Client: The surface my nanobody covers is a patch of strands and helices on a bacterial DNA-cytosine methyltransferase.

The target sequence is: MGFLFNDPYSKENRRKLRKNQTQAEQKIWSRLKGKNLGFKFFRQYSVGKYILDFYCPKKRLAVELDGGHHLEESHQEYDKMRSFYLQSKNIRVLRFWNNDVLKNPTLILERIVEELNNPS

The starting nanobody is: QVQLVESGGGLVQPGGSLRLSCAASGSIFSRNIMGWYRQAPGKQRELVAHIYPDGGTNYADSVKGRFTISRDNAKNTVYLQMNSLKPEDTAVYYCNERPLYRYVTGGSNGGGYDSWGQGTQVTVSS

This is the structural model for those sequences.
């Protein structure tokens, strides 16, 4: 795909992305907190120098929400290094798109529950 | 791996109707988000509609009320019923399949990838 991103950091685009990220995070957290899915989750959990959006230590499962802000090459290298580190700690990371969380949160939660109950 | 084959495109007069089909093979169709995108000459590819595994739908504003996306899990097929077609709907229509989530694994953004069909031309012209 050869699209040119002339203004990926426009004020309106940045504001929309932050708003959607916050809304999606609130939708998921309201259902994860308090062991609502049967397992304890922590928000903004630190592992080494990295931070996980939502993390269940008992299942070594992280859930992260993505708004598409990792389009730059420098972010790709950071994500690669982060992924290597988390894999070395046997942490599974499930990444969902913010828009899917906003449009169909029930389905997202069903898939999180499936992964929590996967005996692996 | 996953193969998506579109059909049903063609030439139609304004106000006419077409039904696009996309047959999927090599995938866990019933667990994936299916969608239709379109690309007109000189324009960026844009979302037309997608449908979640549980039947939830989402449409671009430009097609709401005129287009209907549906899926048949028994046939591993997604459809786009296009009514009240306009010249502005002229484009190559692409079928898309994507997972609901991705695993992030070492060294790469692993897990599921989007799959795309080859596209089918829809031309709305008098």
């Amino acid at each position: 795909m050869g699209f040119l991103f002339n203004d990926p950091y426009s004020k309106e685009n940045r504001r929309k992305l932050r708003k959607n990220q916050t809304q999606a995070e609130q939708k998921i957290w309201s259902r994860l907190k308090g062991k609502n899915l049967g397992f304890k989750f922590f928000r903004q959990y630190s592992v080494g120098k990295y931070i996980l959006d939502f993390y269940c230590p008992k299942k070594r499962l992280a859930v992260e929400l993505d708004g598409g802000h990792h389009l730059e090459e420098s972010h790709q290298e950071y994500d690669k290094m982060r992924s290597f580190y988390l894999q070395s700690k046997n942490i599974r990371v499930l990444r969902f798109w913010n828009n899917d969380v906003l449009k169909n949160p029930t389905l997202i939660l069903e898939r999180i529950v499936e992964e929590l109950n996967n005996p692996s | 791996q996953v193969q998506l084959v579109e059909s049903g495109g063609g030439l139609v007069q304004p106000g006419g109707s077409l039904r696009l089909s996309c047959a999927a093979s090599g995938s866990i169709f019933s667990r994936n988000i299916m969608g239709w995108y379109r690309q007109a000459p000189g324009k960026q590819r844009e979302l037309v509609a997608h449908i979640y595994p549980d039947g939830g739908t989402n449409y671009a504003d430009s097609v709401k009320g005129r287009f209907t996306i549906s899926r048949d899990n028994a046939k591993n097929t997604v459809y786009l019923q296009m009514n009240s077609l306009k010249p502005e709907d002229t484009a190559v229509y692409y079928c898309n399949e994507r997972p609901l989530y991705r695993y992030v694994t070492g060294g790469s953004n692993g897990g599921g990838y989007d799959s795309w069909g080859q596209g089918t031309q829809v031309t709305v012209s008098s």

What does that patch offer?

Consultant: A strand from R92 to W97 lies against the binder's CDR3, while D100, K103, N104 and L107 face CDR2. R111 and E114 meet CDR1. Numbering is sequential along each chain, with no antibody scheme. All structures and outcomes here are computed predictions, untested by experiment.

Client: Mutations are always in the binder, and each candidate is compared with the template, the best design so far. In CDR2, Y52 hydrogen-bonds to target D100 and rests against K103, N104 and L107. In CDR3, the G106 backbone hydrogen-bonds to target Q87. Do Y to S at position 52 and G to L at position 106 improve complementarity?

Consultant: No, predicted binding is far worse, with no reliable placement on the target. Serine may be too small to replace the ring, but the leucine could also be responsible.

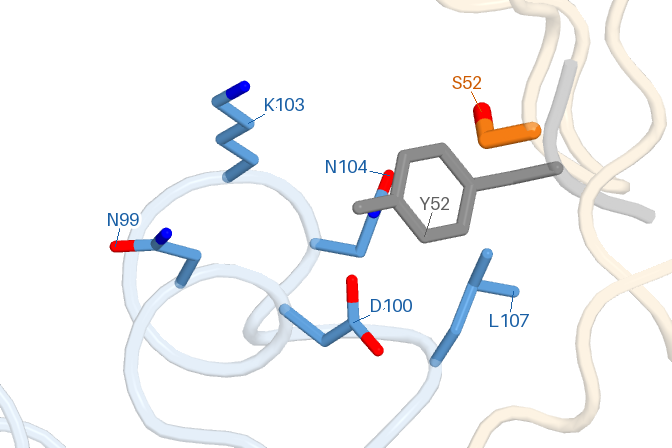
Y to S at position 52 near target D100, K103, N104 and L107, with the old side chain gray, the new one orange and target residues blue. These views use one predicted model apiece and draw its polar contacts as dashes; some don't hold up in repeat predictions, and the text doesn't count them.

Client: In CDR3, R98 forms a salt bridge with target D100, and Y103 lies against target L94. Tell me whether R to K at position 98 with Y to H at position 103 affects binding.

Consultant: It seems to: predicted binding weakens sharply, and the docking becomes uncertain. Lysine keeps the charge but lacks arginine's reach and forked tip. That may matter, though this pair cannot isolate it.

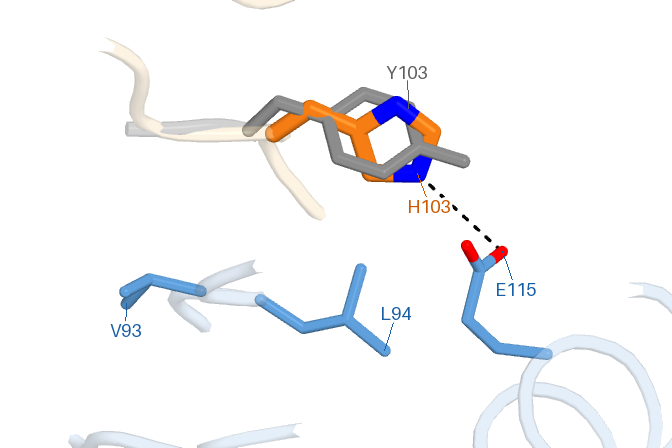
Y to H at position 103, with target V93, L94 and E115.

Client: Would R to F at position 98, replacing that same partner of target D100, disrupt binding?

Consultant: Yes, in the prediction it does. The phenylalanine settles against target W97 and the binder shifts, gaining some contacts but losing the hydrogen bonds to target E115 and Q87. An aromatic contact apparently cannot make up for the salt bridge.

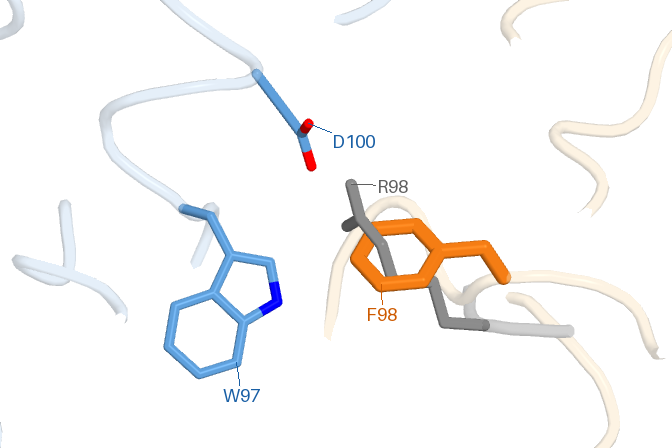
R to F at position 98, with target W97 and D100.

Client: CDR3's L100 nestles among target F96, L107, I108 and R111, and binder Y52 spans target D100 to L107. What do Y to E at position 52 and L to I at position 100 do to affinity?

Consultant: They greatly reduce predicted affinity, leaving no trustworthy arrangement. Glutamate could repel target D100, and isoleucine's early branch could fit the hydrophobic patch poorly. Either might suffice.

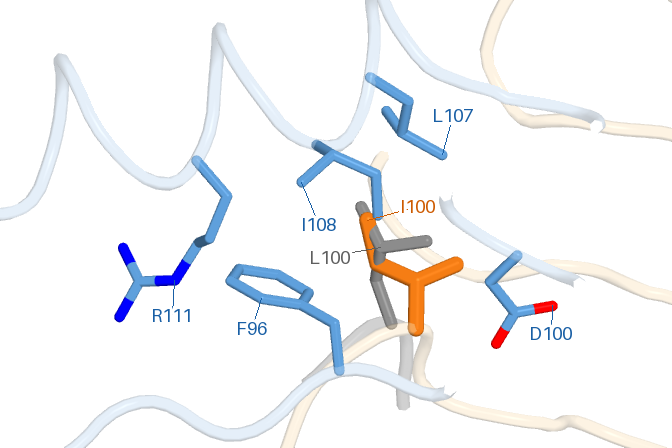
L to I at position 100, with target F96, D100, L107, I108 and R111.

Client: CDR3's R102 makes a salt bridge with target D66, lies along R95 and W97, and pairs its backbone with that of R95, whose positive charge is close by. Does R to F at position 102 improve complementarity, together with Y to G at position 52, the residue bonded to target D100?

Consultant: No, modelled binding worsens greatly, and no convincing complex emerges. Every candidate lacking Y52 has fared this way, which suggests the ring matters, but each carries another mutation.

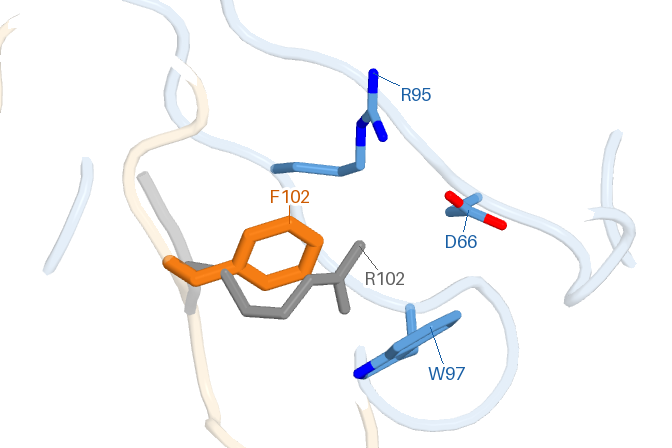
R to F at position 102, with target D66, R95 and W97.

Client: Take binder L100, by target F96, and binder R102, paired with target D66. Tell me whether L to M at position 100 and R to M at position 102 affect binding.

Consultant: They seem to: computed binding weakens. M100 touches target D100, L107 and I108 but loses F96 and R111. M102 keeps the contacts with target R95 and W97, without the salt bridge. Hydrogen bonds to target E115 and Q87 also disappear, so the cost may be shared.

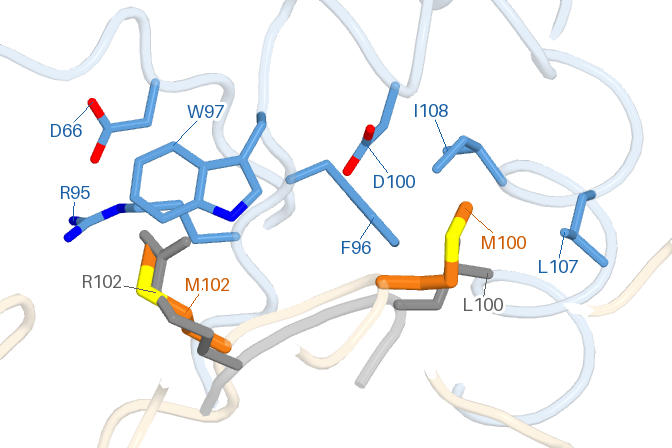
R to M at position 102 and L to M at position 100, with target D66, R95, F96, W97, L107 and I108.

Client: Binder G106 has its backbone bond to target Q87, while G110, also in CDR3, has no lasting contact. Would G to P at position 106 and G to P at position 110 disrupt binding?

Consultant: No, they enhance predicted binding, and this becomes the template. P106 sits against target S83, F84 and Q87, P110 meets target L71 and Q76, and binder Y103 gains contact with E115. Prolines add nonpolar surface and may stiffen a glycine-rich loop, though neither can take sole credit.

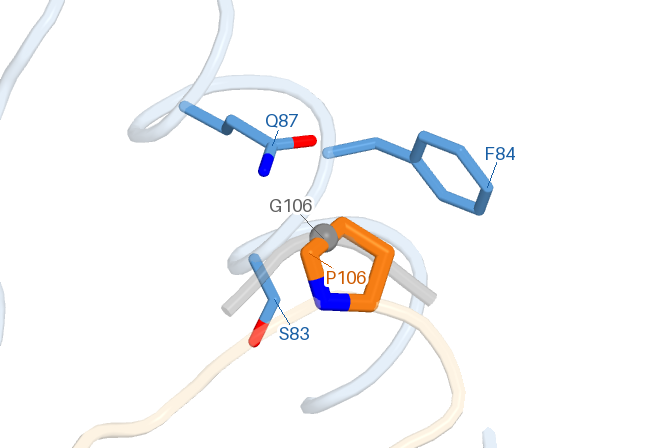
G to P at position 106, with target S83, F84 and Q87.

Client: On that template, what does R to L at position 98, the salt-bridge partner of target D100, do to affinity?

Consultant: It reduces predicted affinity severely, and the binder finds no dependable position. Leucine cannot pair with aspartate. Together with the phenylalanine and lysine results, this suggests the site prefers arginine.

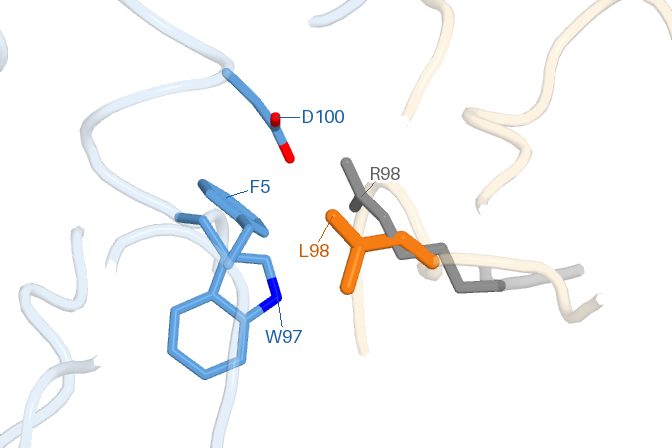
R to L at position 98, with target F5, W97 and D100.

Client: Binder R102 still bridges to target D66, bonds to the R95 backbone and touches W97. Does R to Y at position 102 improve complementarity?

Consultant: Yes, predicted binding improves, and the tyrosine joins the template. It hydrogen-bonds to target D66 and lies against R95, keeping the backbone pairing, while binder Y103 gains a hydrogen bond to target R92. Tyrosine plausibly offers a polar tip without putting a positive charge beside R95. Phenylalanine and methionine are also neutral, but their companion mutations obscure the comparison.

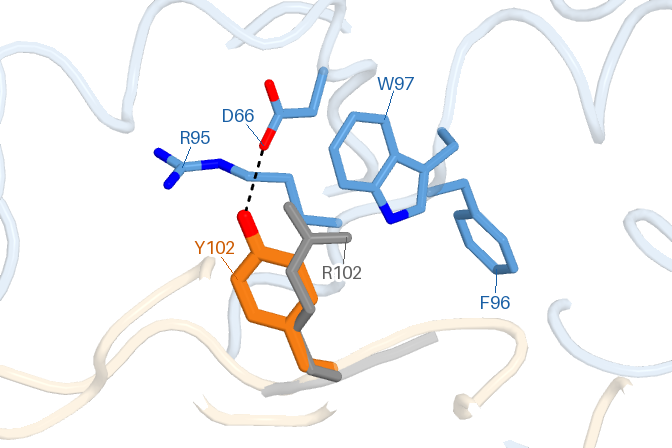
R to Y at position 102, with target D66, R95, F96 and W97.

Client: Binder Y103 now hydrogen-bonds to target R92 and E115 and touches L94. CDR3's D114 makes no steady contact. Tell me whether Y to H at position 103 with D to E at position 114 affects binding.

Consultant: It seems to: modelled binding improves, and both mutations enter the template. H103 keeps target L94 and the E115 bond but releases R92, while the new glutamate stays clear of the target. Binder R31 gains contact with target R111, and Y102 loses its bond to D66. These contacts do not clearly explain the gain. The result does cast suspicion on lysine 98 in the earlier histidine candidate, although the template has changed.

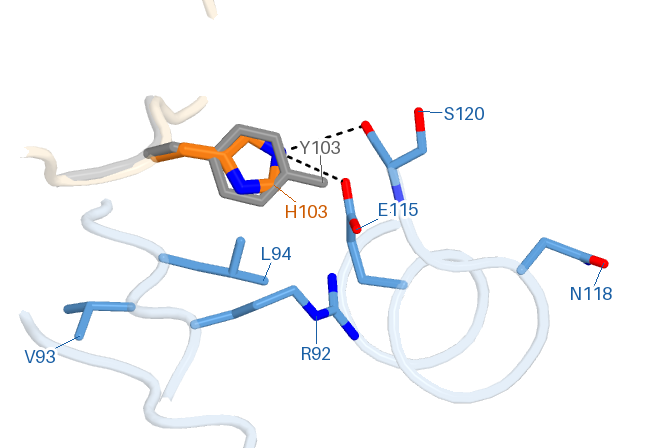
Y to H at position 103, with target R92, V93, L94 and E115.

Client: CDR2's D54 hydrogen-bonds to target N104 and touches L107. Would D to M at position 54 disrupt binding?

Consultant: Yes, predicted binding is badly disrupted. Methionine only grazes target L107, and its side chain makes no bond to N104. A short polar group probably suits this spot better.

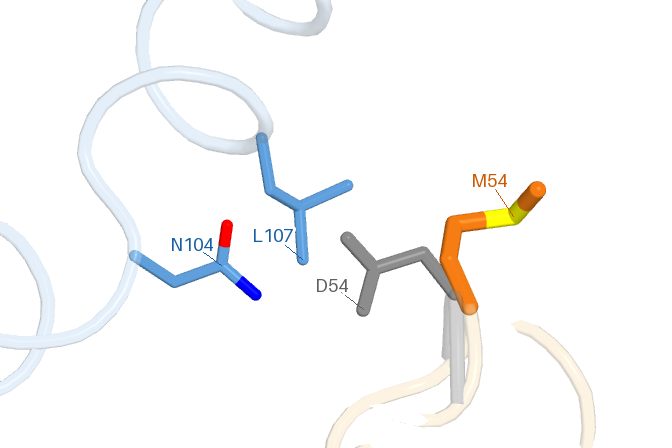
D to M at position 54, with target N104 and L107.

Client: CDR2's N58 just brushes target K103, and binder P110 now only skims target W97. What do N to Y at position 58 and P to Y at position 110 do to affinity?

Consultant: They lower predicted affinity. Y58 leans on target K103, and Y110 touches target D79 and hydrogen-bonds to the K80 backbone. However, binder Y101 loses target E115, and R31 loses its packing against R111. The new contacts may come at the expense of established ones.

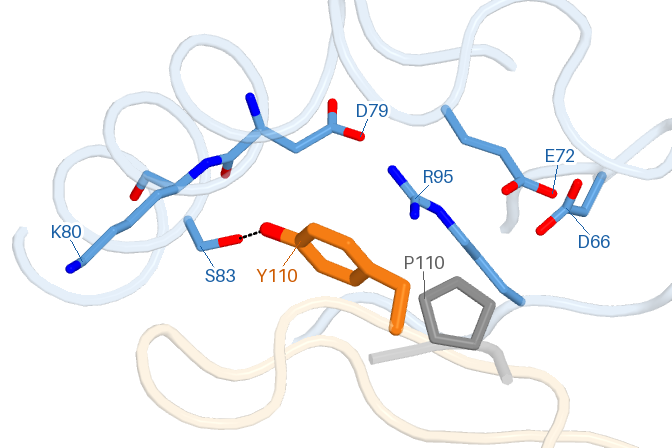
P to Y at position 110, with target D79, K80, S83 and R95.

Client: Binder L100 contacts target F96, D100, L107, I108 and R111, while P110 has its faint touch on W97. Do L to Q at position 100 and P to L at position 110 improve complementarity?

Consultant: No, computed binding is much worse. Q100 makes only glancing contacts, L110 meets target H70, and the binder shifts, breaking R31's salt bridge with target E114. A polar amide probably suits the hydrophobic patch poorly, but losing the proline may contribute.

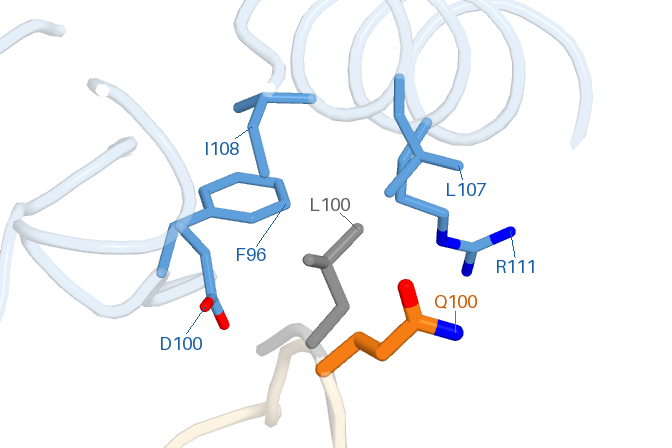
L to Q at position 100, with target F96, D100, L107, I108 and R111.

Client: CDR1's I33 grazes target D100, and CDR2's P53 rests on target L107. Tell me whether I to Q at position 33 with P to L at position 53 affects binding.

Consultant: It seems to: predicted binding weakens greatly. Q33 still only brushes target D100, L53 makes no lasting contact, and binder R31 loses target R111 and E114. Proline may hold CDR2 in shape, though the two effects cannot be separated.

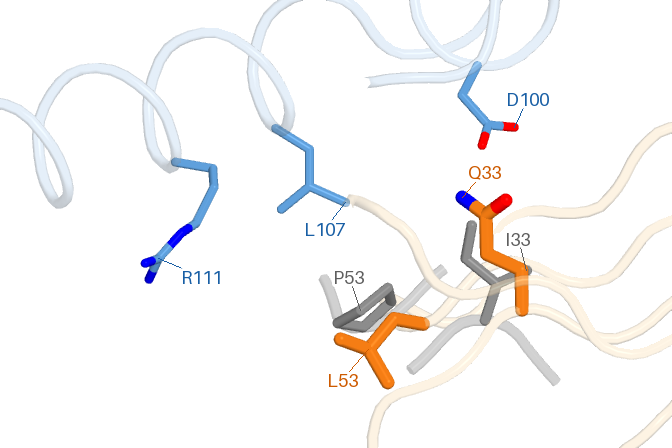
P to L at position 53 and I to Q at position 33, with target D100, L107 and R111.

Client: Binder D54 bonds to target N104, and Y102 lies against target R95 and W97, hydrogen-bonding to R95. Would D to I at position 54 and Y to Q at position 102 disrupt binding?

Consultant: Yes, the modelled binding suffers. I54 touches target L107 without the N104 bond, and Q102 retains only the backbone pairing with R95. Losing both a polar contact and the ring's packing is the likely cause.

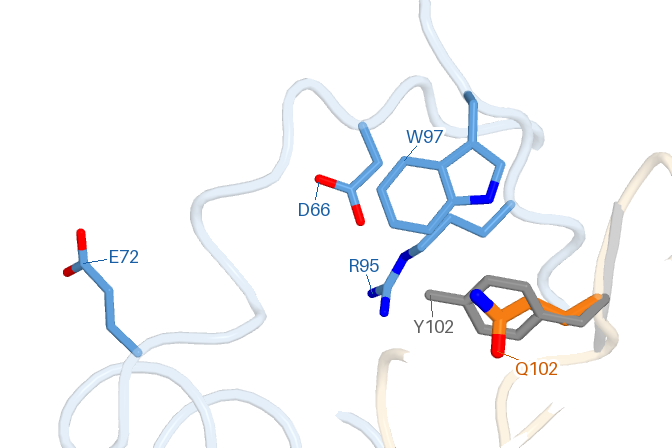
Y to Q at position 102, with target D66, E72, R95 and W97.

Client: Binder P110 has only that slight contact with target W97. What does P to I at position 110 alone do to affinity?

Consultant: It reduces predicted affinity sharply. Isoleucine finds no steady partner, binder Y101 loses target E115, and Y102 trades a hydrogen bond to R95 for one to D66. Since tyrosine and leucine here also accompany losses, proline probably matters through loop shape more than direct contact.

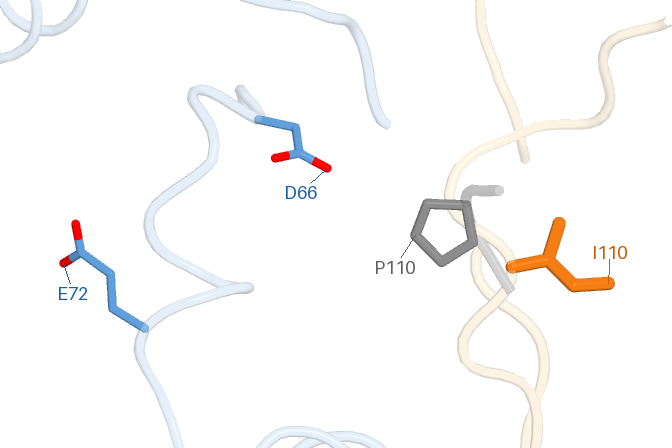
P to I at position 110, with target D66 and E72.

Client: CDR1's R31 forms a salt bridge with target E114 and lies against R111, despite their like charges. Does R to S at position 31 improve complementarity?

Consultant: No, predicted binding worsens. Serine makes no lasting contact. Binder Y101 gains a hydrogen bond to target R111 but loses E115, and L100 loses R111. The salt bridge appears to outweigh any repulsion.

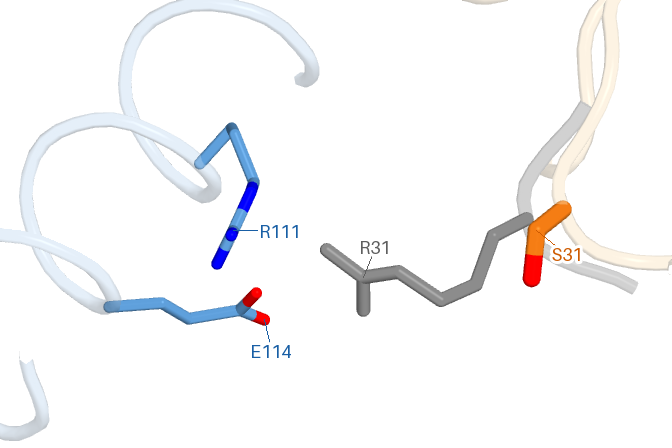
R to S at position 31, with target R111 and E114.

Client: Which design comes out best overall?

Consultant: The one carrying G to P at positions 106 and 110, R to Y at position 102, Y to H at position 103 and D to E at position 114. It is predicted to bind far better than the starting nanobody, with a confidently modelled interface.

Its sequence is: QVQLVESGGGLVQPGGSLRLSCAASGSIFSRNIMGWYRQAPGKQRELVAHIYPDGGTNYADSVKGRFTISRDNAKNTVYLQMNSLKPEDTAVYYCNERPLYYHVTPGSNPGGYESWGQGTQVTVSS

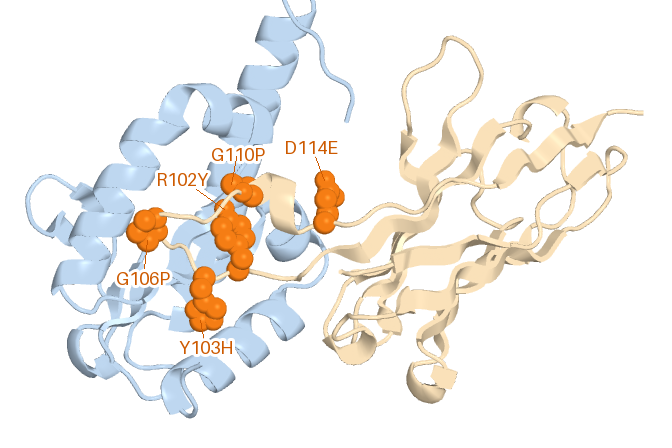
The whole final complex, with the target pale blue, the binder pale orange and side chains that differ from the start as orange spheres.

Client: So what does this target want from a binder?

Consultant: The predictions favor a CDR3 that pairs its backbone with the target strand, through binder Y102 to R95 and binder V104 to V93. They favor tyrosine at 102, arginine at 98 for target D100, and arginine at 31 for target E114. Binder Y101 and H103 touch target L94 and hydrogen-bond to E115, and several weaker candidates lose the Y101 bond. Proline is favored at 110, probably for shape, along with proline at 106 against target F84.

In CDR2, the predictions favor aspartate at 54 for target N104. On evidence from paired mutations only, they also favor tyrosine at 52, proline at 53 and, in CDR3, leucine at 100, all gathered around target L107.

They argue against giving up the salt bridges to target D100 and E114, putting a nonpolar side chain at binder position 54, or replacing P110 just because it touches so little.